Mutating an antibody against an ECF sigma factor

The target was the RNA polymerase sigma-24 subunit, ECF subfamily, from Actinomycetes, possibly just one domain of it.

Target sequence: MRVPGVEQERKEFADFYQRCRDNCLRAVLAATGDRALAEDLVAEAFARAWASWRKVSRHPAPAAWVVRTALNVRVSWWRRRRREIALDGHDLPRLDDDVRDVDQAMLAAIRRLPKRQREVIVLRVWLDLDTNTVADELGISPRTVAVHLSRATAALRAQFVPVTS

Starting antibody Fv, numbered sequentially along each chain: VH: QVQLVESGPEMRKPGESLKISCKTSGYNFRSYYIAWVRQLPGKGLQWMGIIDHDGSDIRYHPSVQGHVTMSTDSSLTTAYLQWSSLKASDTGIYYCARRYGVGAFGRGFDSWGQGTLVTVSS VL: DIQLTQSPDSLAVSLGERATINCKSSQSLLQSDTKLDNLAWYQHKSGQPPKLLFFWAFFRRSGVSDRFSGSGSGTDFTLTIDNLQAEDVALYYCQHVGRYTSNFGQGTKLEIK

Structure prediction before any mutation:
Amino acid sequence: MRVPGVEQERKEFADFYQRCRDNCLRAVLAATGDRALAEDLVAEAFARAWASWRKVSRHPAPAAWVVRTALNVRVSWWRRRRREIALDGHDLPRLDDDVRDVDQAMLAAIRRLPKRQREVIVLRVWLDLDTNTVADELGISPRTVAVHLSRATAALRAQFVPVTS
Amino acid sequence: QVQLVESGPEMRKPGESLKISCKTSGYNFRSYYIAWVRQLPGKGLQWMGIIDHDGSDIRYHPSVQGHVTMSTDSSLTTAYLQWSSLKASDTGIYYCARRYGVGAFGRGFDSWGQGTLVTVSS
Amino acid sequence: DIQLTQSPDSLAVSLGERATINCKSSQSLLQSDTKLDNLAWYQHKSGQPPKLLFFWAFFRRSGVSDRFSGSGSGTDFTLTIDNLQAEDVALYYCQHVGRYTSNFGQGTKLEIK
């Protein structure tokens, strides 16, 4: 007896969500620096991924599609949603144990980077996308990605240089 | 809180089988590989192999290839290390550890089990 | 196949002084695009599991004392412990952390002089 095609798509999406949600959240958190916003943006991005699942499942980097979608949501949407959540008060975001296991020094260091450096390094480091794929996702040249990666790493190294006597 | 809890100490004779376990909790089991690392008497740490959460991606160190088997049970968030025929030279401490499954490499093994002492003697 | 050689095999250092442990890789561990090195450092005390101190050669993990520092790139790496304390007595390991293979150095024993 065969399982219907809709049931198979739900199983595929559920597996994708479980496999990738935490990494996407870490990437968006590292890029935005605001946990409540990152959770809202990721939830919206996965809802859009389900709505377009046939397209997203064939995308060469579905997790990158989710992170890009989350980062493209407008700031005004974020500010309106935060005000609405605070006024409503009944479904405060829960801390997710999976997100708590991320090294806090690494998150703090990434948050101190300029926006473009954060975006490039989180896509490369958390999603393991090569330079060309990062360039395509952000709409910049591969050379520009390489410059941002080098600068991001240099800035991270500078945070851990020992104090000279 | 991330935890990896290994099964307790084992005493065996050469030729006997053994399966030890590494029960994980406090994190998304699907986001990490599980590595096994041993320390034989008088030796340093030796990486034995690595396995992803559903057992679909496995790599053994050549020195233990064919001698041990790694496996997982995702529903129990547990990894296993198994010998079909122990040798006296298998005596040592066996650690499980997790490694981030995606992203830039070099992050290391950030959480470890407490170690399982395996003693194999006649 | 990547081999890691630590030096020295053991050292004794007086309390309050600096300990220096070197790790040399047979191949460069530098990622050409990110400029991050695939090198980690561990502390291993008797009766405890190994503890990850550094990743990417230089990045000190949360909860590790700032007396510890990691440096180097490519093939040559250094772990430095300033103002040595009694609790720093341990074995120290460097590790190449590849996609699959994750070989350790042979270890360095640190003792109080």
């Amino acid at each position: 007896m065969r399982v219907p095609g809709v049931e198979q798509e739900r199983k595929e999406f559920a597996d994708f969500y479980q496999r990738c949600r935490d990494n996407c959240l870490r990437a968006v958190l590292a890029a935005t620096g605001d946990r409540a916003l990152a959770e809202d943006l990721v939830a919206e991005a996965f809802a859009r991924a389900w709505a377009s699942w046939r397209k997203v499942s064939r995308h060469p980097a579905p997790a990158a599609w989710v992170v890009r979608t989350a980062l493209n949501v407008r700031v005004s949407w974020w500010r309106r949603r935060r005000r609405e959540i605070a006024l409503d008060g009944h479904d405060l975001p829960r801390l997710d144990d999976d997100v708590r296991d991320v090294d806090q020094a690494m998150l703090a260091a990434i948050r101190r980077l300029p926006k473009r450096q954060r975006e490039v390094i989180v896509l490369r480091v958390w999603l393991d996308l090569d330079t060309n794929t990062v360039a395509d996702e952000l709409g910049i040249s591969p050379r520009t990605v390489a410059v941002h990666l080098s600068r991001a790493t240099a800035a991270l190294r500078a945070q851990f240089v020992p104090v000279t006597s | 809180q991330v935890q990896l809890v290994e099964s307790g100490p084992e005493m065996r004779k050469p030729g006997e089988s053994l399966k030890i376990s590494c029960k994980t909790s406090g994190y998304n089991f699907r986001s990490y590989y599980i590595a096994w690392v041993r320390q034989l008497p008088g030796k340093g740490l030796q990486w034995m192999g690595i396995i992803d959460h559903d057992g679909s991606d496995i790599r053994y160190h050549p020195s233990v290839q064919g001698h041990v088997t790694m496996s997982t049970d995702s529903s129990l968030t547990t990894a296993y290390l198994q010998w079909s025929s122990l040798k006296a030279s298998d005596t040592g401490i066996y650690y499980c550890a997790r490694r981030y499954g995606v992203g830039a490499f070099g992050r290391g093994f950030d959480s470890w089990g407490q170690g399982t002492l395996v003693t194999v003697s006649s | 196949d990547i081999q890691l050689t630590q030096s020295p095999d053991s050292l004794a250092v007086s309390l309050g002084e600096r300990a220096t442990i070197n790790c040399k890789s047979s191949q460069s561990l530098l990622q050409s695009d990110t400029k991050l090195d695939n090198l980690a450092w561990y502390q291993h005390k008797s009766g405890q599991p190994p503890k990850l101190l550094f990743f990417w050669a230089f990045f000190r993990r949360s909860g590790v004392s700032d007396r510890f520092s990691g440096s180097g790139s490519g093939t040559d790496f250094t772990l430095t412990i300033d103002n040595l304390q009694a609790e720093d007595v341990a074995l120290y390991y460097c590790q190449h952390v590849g996609r699959y293979t994750s070989n350790f150095g042979q270890g360095t024993k640190l003792e109080i002089k």

The structures were predicted, and every change in binding was computed from them rather than measured.

The first candidate made light D33E and F58Y. Light Asp33 had formed a salt bridge with target Arg124, while light Phe58 lay against target Leu156, Arg157 and Phe160. The pair was predicted to weaken binding, so the starting design remained the reference. No reliable complex emerged to show whether the longer acid or the added hydroxyl was responsible.

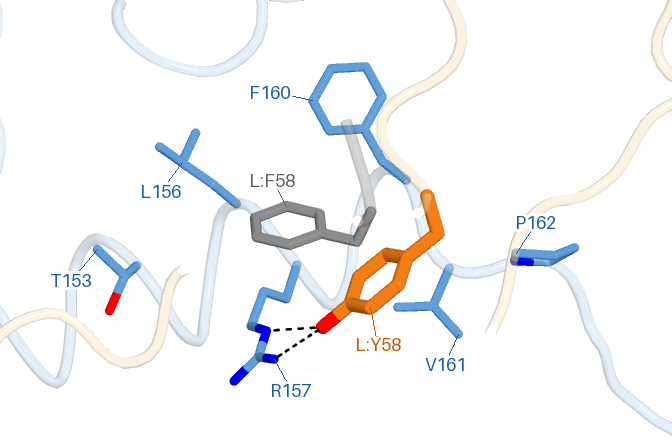
Light F58Y near target Leu156, Arg157 and Phe160, with the old side chain gray, the new one orange and the target's residues blue. In every panel, a dashed line is a polar contact in that particular model; only those that persist from model to model count as bonds in the text.

Next came heavy R30F and G103T with light L36I. Heavy Arg30 had paired with target Asp15 and hydrogen-bonded to Gln18. Heavy Gly103 grazed target Val125 and Asp128, and light Leu36 rested on target Thr153. Predicted binding weakened, and the placement was uncertain. Phenylalanine cannot reproduce arginine's polar bonds, which may have contributed.

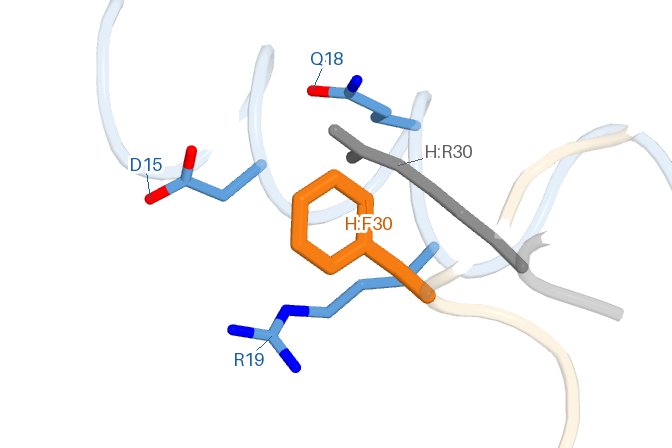
Heavy R30F beside target Asp15, Gln18 and Arg19.

Light F58L and F59W changed neighboring rings, the first touching target Leu156, Arg157 and Phe160, the second target Ala105, Met106, Ala109 and Phe160. This candidate was also predicted to weaken binding and gave no dependable structure. Shrinking one side chain while enlarging the other may have spoiled the fit to this largely hydrophobic patch.

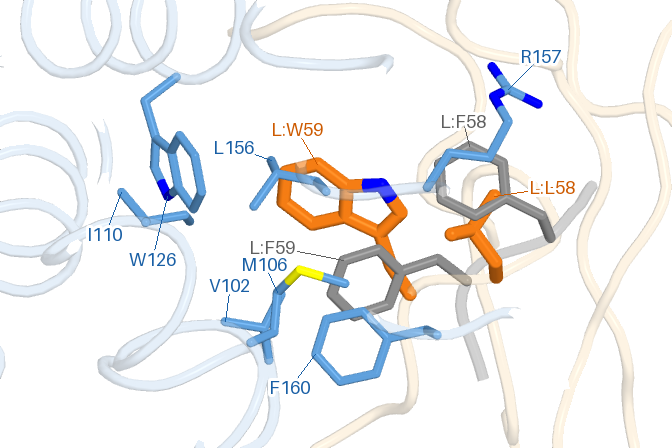
Light F58L and F59W among target Met106, Leu156, Arg157 and Phe160.

Another candidate combined heavy S31D and Y100L with light T34S and K35I. Heavy Ser31 had brushed target Asp22, and heavy Tyr100 hydrogen-bonded to target Asn23. Light Thr34 contacted target Arg124 and Thr153, and light Lys35 lay along target Ser150 and Thr153. Modelled binding fell. The geometry was unresolved, though an aspartate beside target Asp22 could have been repelled.

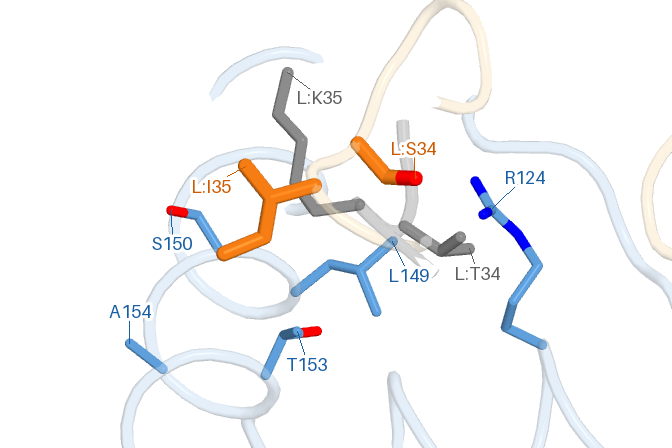
Light T34S and K35I near target Arg124, Ser150 and Thr153.

Heavy R107V was then tried with light L36Y and S62L. Heavy Arg107 had hydrogen-bonded to the backbone of target Val125, light Leu36 touched target Thr153, and light Ser62 bonded to target Asp103 and the Ala105 backbone. The set was predicted to weaken binding and was dropped. There was no trustworthy model, but valine and leucine side chains cannot make hydrogen bonds, a plausible cost.

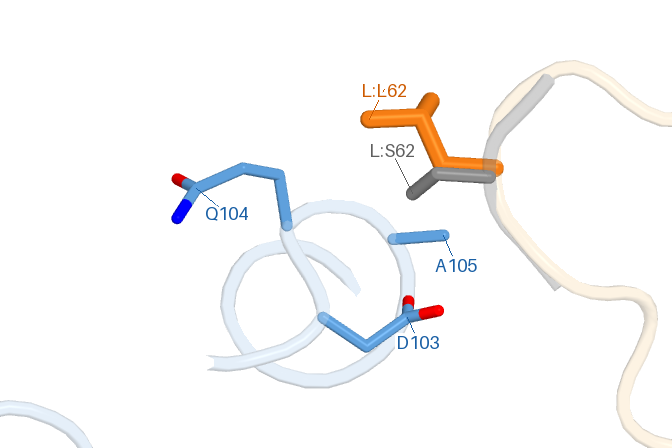
Light S62L, laid onto the reference pose, beside target Asp103, Gln104 and Ala105.

Heavy G103T returned with light T34A, K35F and S62T. The old residues sat, respectively, by target Val125 and Asp128, Arg124 and Thr153, Ser150 and Thr153, and Asp103 and Ala105. Together the mutations were predicted to strengthen binding, and all entered the reference.

The antibody shifted on the target. Heavy Thr103 hydrogen-bonded to target Asp128, light Ala34 stayed against target Arg124, and light Thr62 moved to target Arg100 and Asp101. Light Phe35 covered target Ala146, Leu149 and Ser150, a fairly nonpolar helical surface that may suit a ring. Heavy Tyr32 traded target Asp101 for target Arg26, and heavy Arg98 lost its bridge to target Asp101. With so much moving, no one mutation could take the credit.

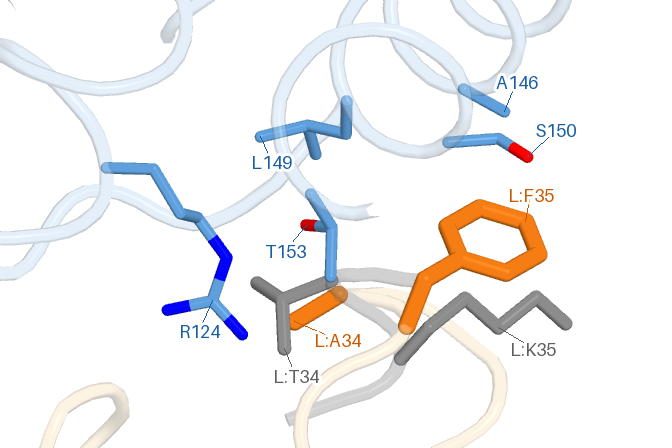
Light T34A and K35F with target Arg124, Ala146, Leu149 and Ser150.

The following candidate added heavy D52N and light Q31Y and F58W. Heavy Asp52 had no steady partner, light Gln31 only skimmed target Arg124, and light Phe58 now met target Met106, Leu156 and Arg157. Predicted binding strengthened, and this became the reference.

Light Trp58 kept those neighbors and also reached target Thr153 and Val161. Light Tyr31 settled against target Arg124 and Asp128, bonding to Arg124 through its backbone, while heavy Asn52 still found no lasting partner. The broader aromatic coverage probably outweighed a lost salt bridge between light Asp37 and target Arg157.

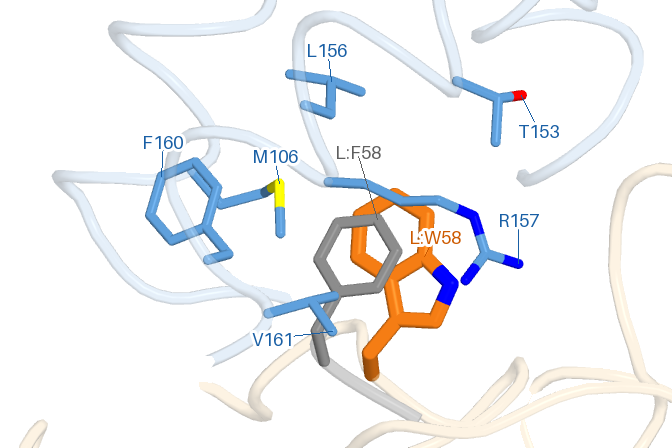
Light F58W amid target Met106, Thr153, Leu156, Arg157 and Val161.

Heavy Y100F and G106W were joined with light W56G. Heavy Tyr100 had touched target Asn23 and hydrogen-bonded to target Arg26, the heavy Gly106 backbone bonded to target Asp128, and light Trp56 lay on target Val125 and bonded to its backbone. The result was a large predicted weakening, without a credible complex. Bulk at the glycine may have crowded the loop, while removing the light-chain tryptophan may have left a gap.

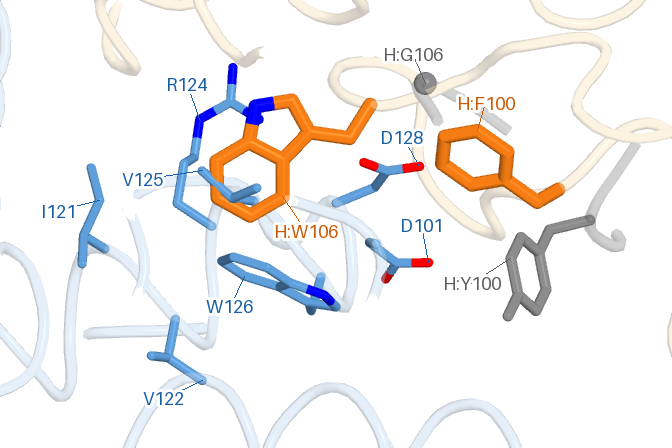
Heavy G106W and Y100F, laid onto the reference pose, near target Asp101, Val125, Trp126 and Asp128.

Heavy G26R, Y100L and T103G came next. Heavy Gly26 had no stable contact, heavy Tyr100 met target Asn23 and Arg26, and heavy Thr103 now only grazed target Leu127 and Asp128. The candidate was predicted to strengthen binding greatly and replaced the reference, restoring the original glycine at heavy 103.

The new heavy Arg26 formed a salt bridge with target Asp96, heavy Tyr27 gained contact with target Asp97, and heavy Tyr32 bonded to target Asp22. Heavy Leu100 and Gly103 hardly met the target. Closer engagement of the acidic loop may explain the gain. Y100L had earlier been part of a losing set, a reminder that a combination says little about any one member.

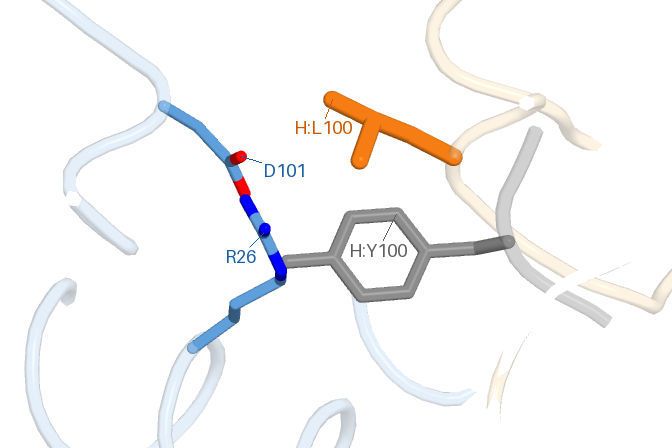
Heavy Y100L near target Arg26 and Asp101, with the old binder laid onto the new pose.

Heavy R26M, R30N and L100I were tested with light R60P. Heavy Arg26 had bridged to target Asp96, heavy Arg30 leaned on target Gln18, and heavy Leu100 skimmed target Arg26 and Asp101. Light Arg60 held target Asp103 by both a salt bridge and a backbone hydrogen bond. Computed binding weakened sharply, and no convincing arrangement was found. Lost charge near the acidic loop was a likely cost, and proline also lacks a backbone hydrogen to donate.

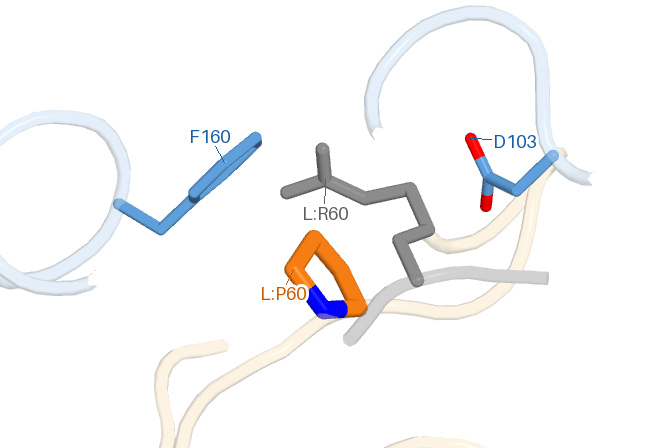
Light R60P beside target Asp103 and Phe160.

Another set comprised heavy Y27A, S31A, Y32L and R98K. Heavy Tyr27 and Arg98 had both engaged target Asp97, heavy Ser31 bonded to the target Gln18 backbone, and heavy Tyr32 bonded to target Asp22 and Arg26. These mutations were predicted to weaken binding severely. The structure was uncertain, but losing both rings and their neighboring serine hydroxyl could have undone this polar cluster.

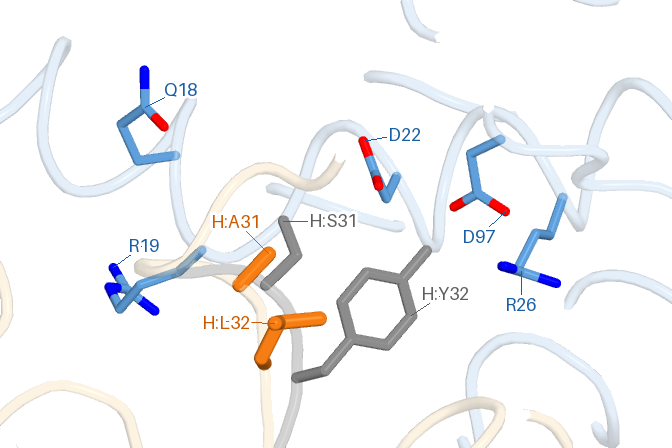
Heavy S31A and Y32L, laid onto the reference pose, near target Gln18, Asp22 and Arg26.

Heavy N28H and light Y31K each replaced a hydrogen-bonding residue: heavy Asn28 had reached the target Gln18 backbone, and light Tyr31 target Asp128. Predicted binding was much weaker. Heavy His28 only brushed target Arg21 and Asp22, and light Lys31 had no steady partner, perhaps repelled by target Arg124. The antibody also shifted, losing heavy-chain contacts with target Asp96 and Asp97.

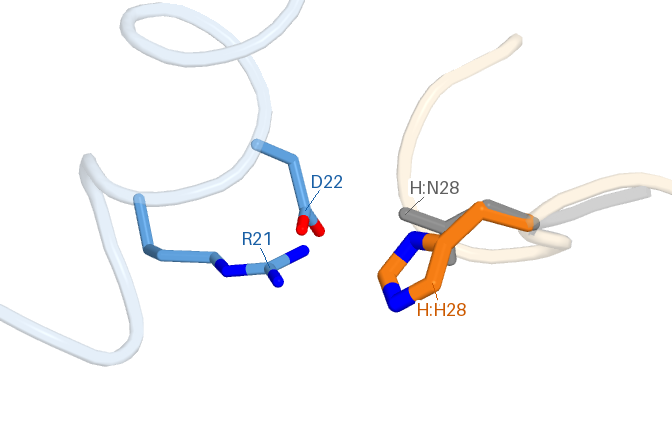
Heavy N28H near target Arg21 and Asp22, with the old binder laid onto the new pose.

Heavy Y27E, R98Q and G103R went in with light F55V. Heavy Tyr27 had rested on target Asp97, which also paired with heavy Arg98. Heavy Gly103 grazed target Asp128, and light Phe55 covered target Asp101 and Val102. A steep fall in predicted binding followed, with no reliable placement. Adding an acid and removing a base beside target Asp97 probably worked against it.

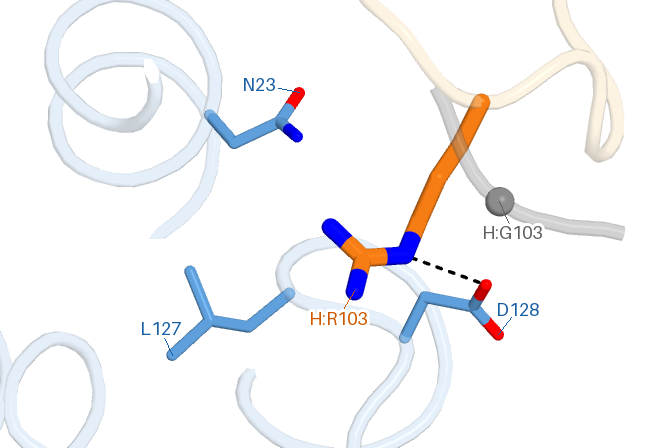
Heavy G103R near target Asn23, Leu127 and Asp128.

The next candidate carried heavy Y32W and F105G with light F59I. Heavy Tyr32 had hydrogen-bonded to target Asp22 and Arg26, heavy Phe105 lay on target Asp128, and light Phe59 touched target Val102, Met106 and Trp126. It was predicted to weaken binding substantially, leaving the reference unchanged. Heavy Gly105 gained a backbone bond to target Asp128, but heavy Trp32 touched its neighbors without hydrogen-bonding, and light Ile59 kept only target Met106. Those losses were the likelier causes.

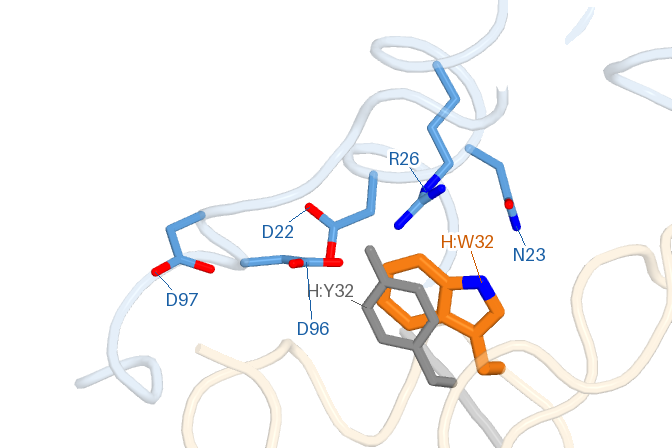
Heavy Y32W beside target Asp22 and Arg26.

Heavy L100E and light F35S altered residues that were only lightly engaged in the reference, the leucine with target Arg26 and Asp101, the phenylalanine with target Arg157. Modelled binding weakened greatly. Heavy Glu100 did form a salt bridge with target Arg26 and a hydrogen bond to Trp126, while light Ser35 skimmed target Ser150 and Thr153. However, the antibody shifted and lost heavy-chain contacts with target Asp96 and Asp97, which may have cost more than the new bonds supplied.

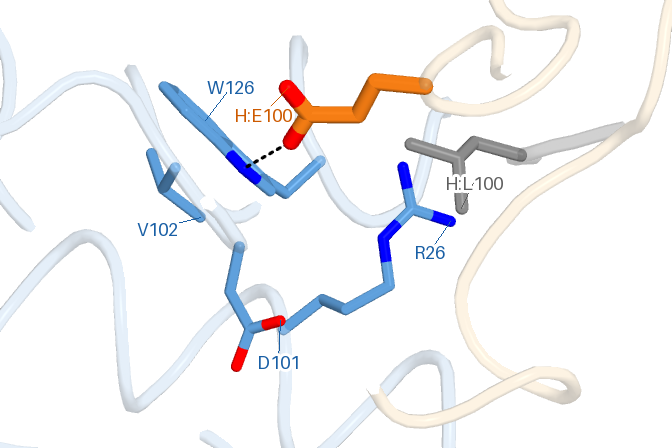
Heavy L100E among target Arg26, Asp101, Val102 and Trp126.

Heavy F105G was then paired with light Y31H. Both old rings had met target Asp128, the phenylalanine by resting against it and the tyrosine by a hydrogen bond. The pair was predicted to strengthen binding and became the reference. Heavy Gly105 again offered its backbone to target Asp128, and light His31 hydrogen-bonded to target Arg124. These bonds may have helped, but the bridge from heavy Arg26 to target Asp96 disappeared, so the contacts only partly explain the gain.

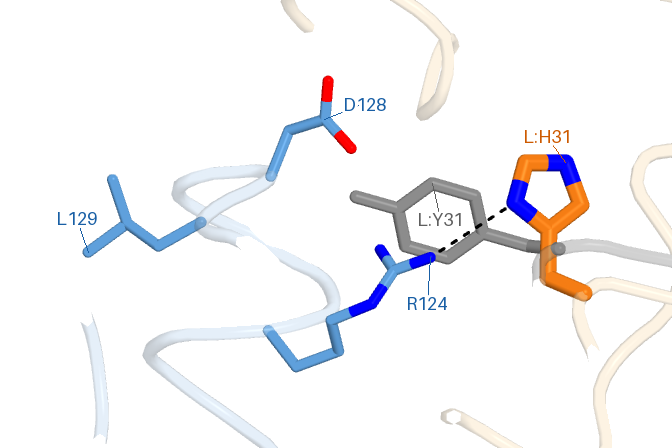
Light Y31H near target Arg124, Asp128 and Leu129.

That candidate was the best overall, predicted to bind far more strongly than the start and with a confidently modelled interface. It carried heavy G26R, D52N, Y100L and F105G, and light Q31H, T34A, K35F, F58W and S62T.

Final sequence: VH: QVQLVESGPEMRKPGESLKISCKTSRYNFRSYYIAWVRQLPGKGLQWMGIINHDGSDIRYHPSVQGHVTMSTDSSLTTAYLQWSSLKASDTGIYYCARRLGVGAGGRGFDSWGQGTLVTVSS VL: DIQLTQSPDSLAVSLGERATINCKSSQSLLHSDAFLDNLAWYQHKSGQPPKLLFFWAWFRRTGVSDRFSGSGSGTDFTLTIDNLQAEDVALYYCQHVGRYTSNFGQGTKLEIK

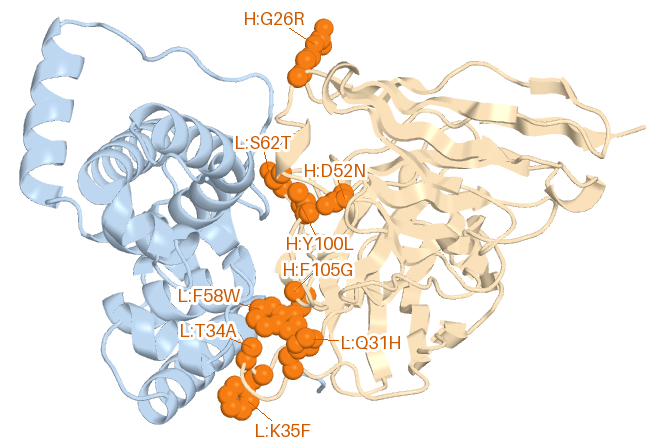
The final complex, with the target pale blue, the binder pale orange and side chains that differ from the start as orange spheres.

Although no mutation was tested alone, the predictions favored aromatic side chains on the target's nonpolar patches: light Trp58 across Met106, Leu156, Phe160 and Val161, light Phe59 at Val102 and Met106, and light Phe35 by Leu149 and Thr153. They favored arginines facing the target's acidic loop, with heavy Arg98 at Asp97, heavy Arg107 and light Arg61 at Asp101, and light Arg60 at Asp103. Target Arg124 suited light Asp33 and His31, while target Asp128 took backbone bonds from the small heavy Ala104 and Gly105. Heavy Asn28, Ser31 and Tyr32 supplied hydrogen bonds along target Gln18, Asp22 and Arg26.

The predictions disfavored combinations that removed those arginines, put acids near the target's aspartates, replaced heavy Tyr32, shrank light Trp56 or Phe59, or pulled the heavy chain away from target Asp97.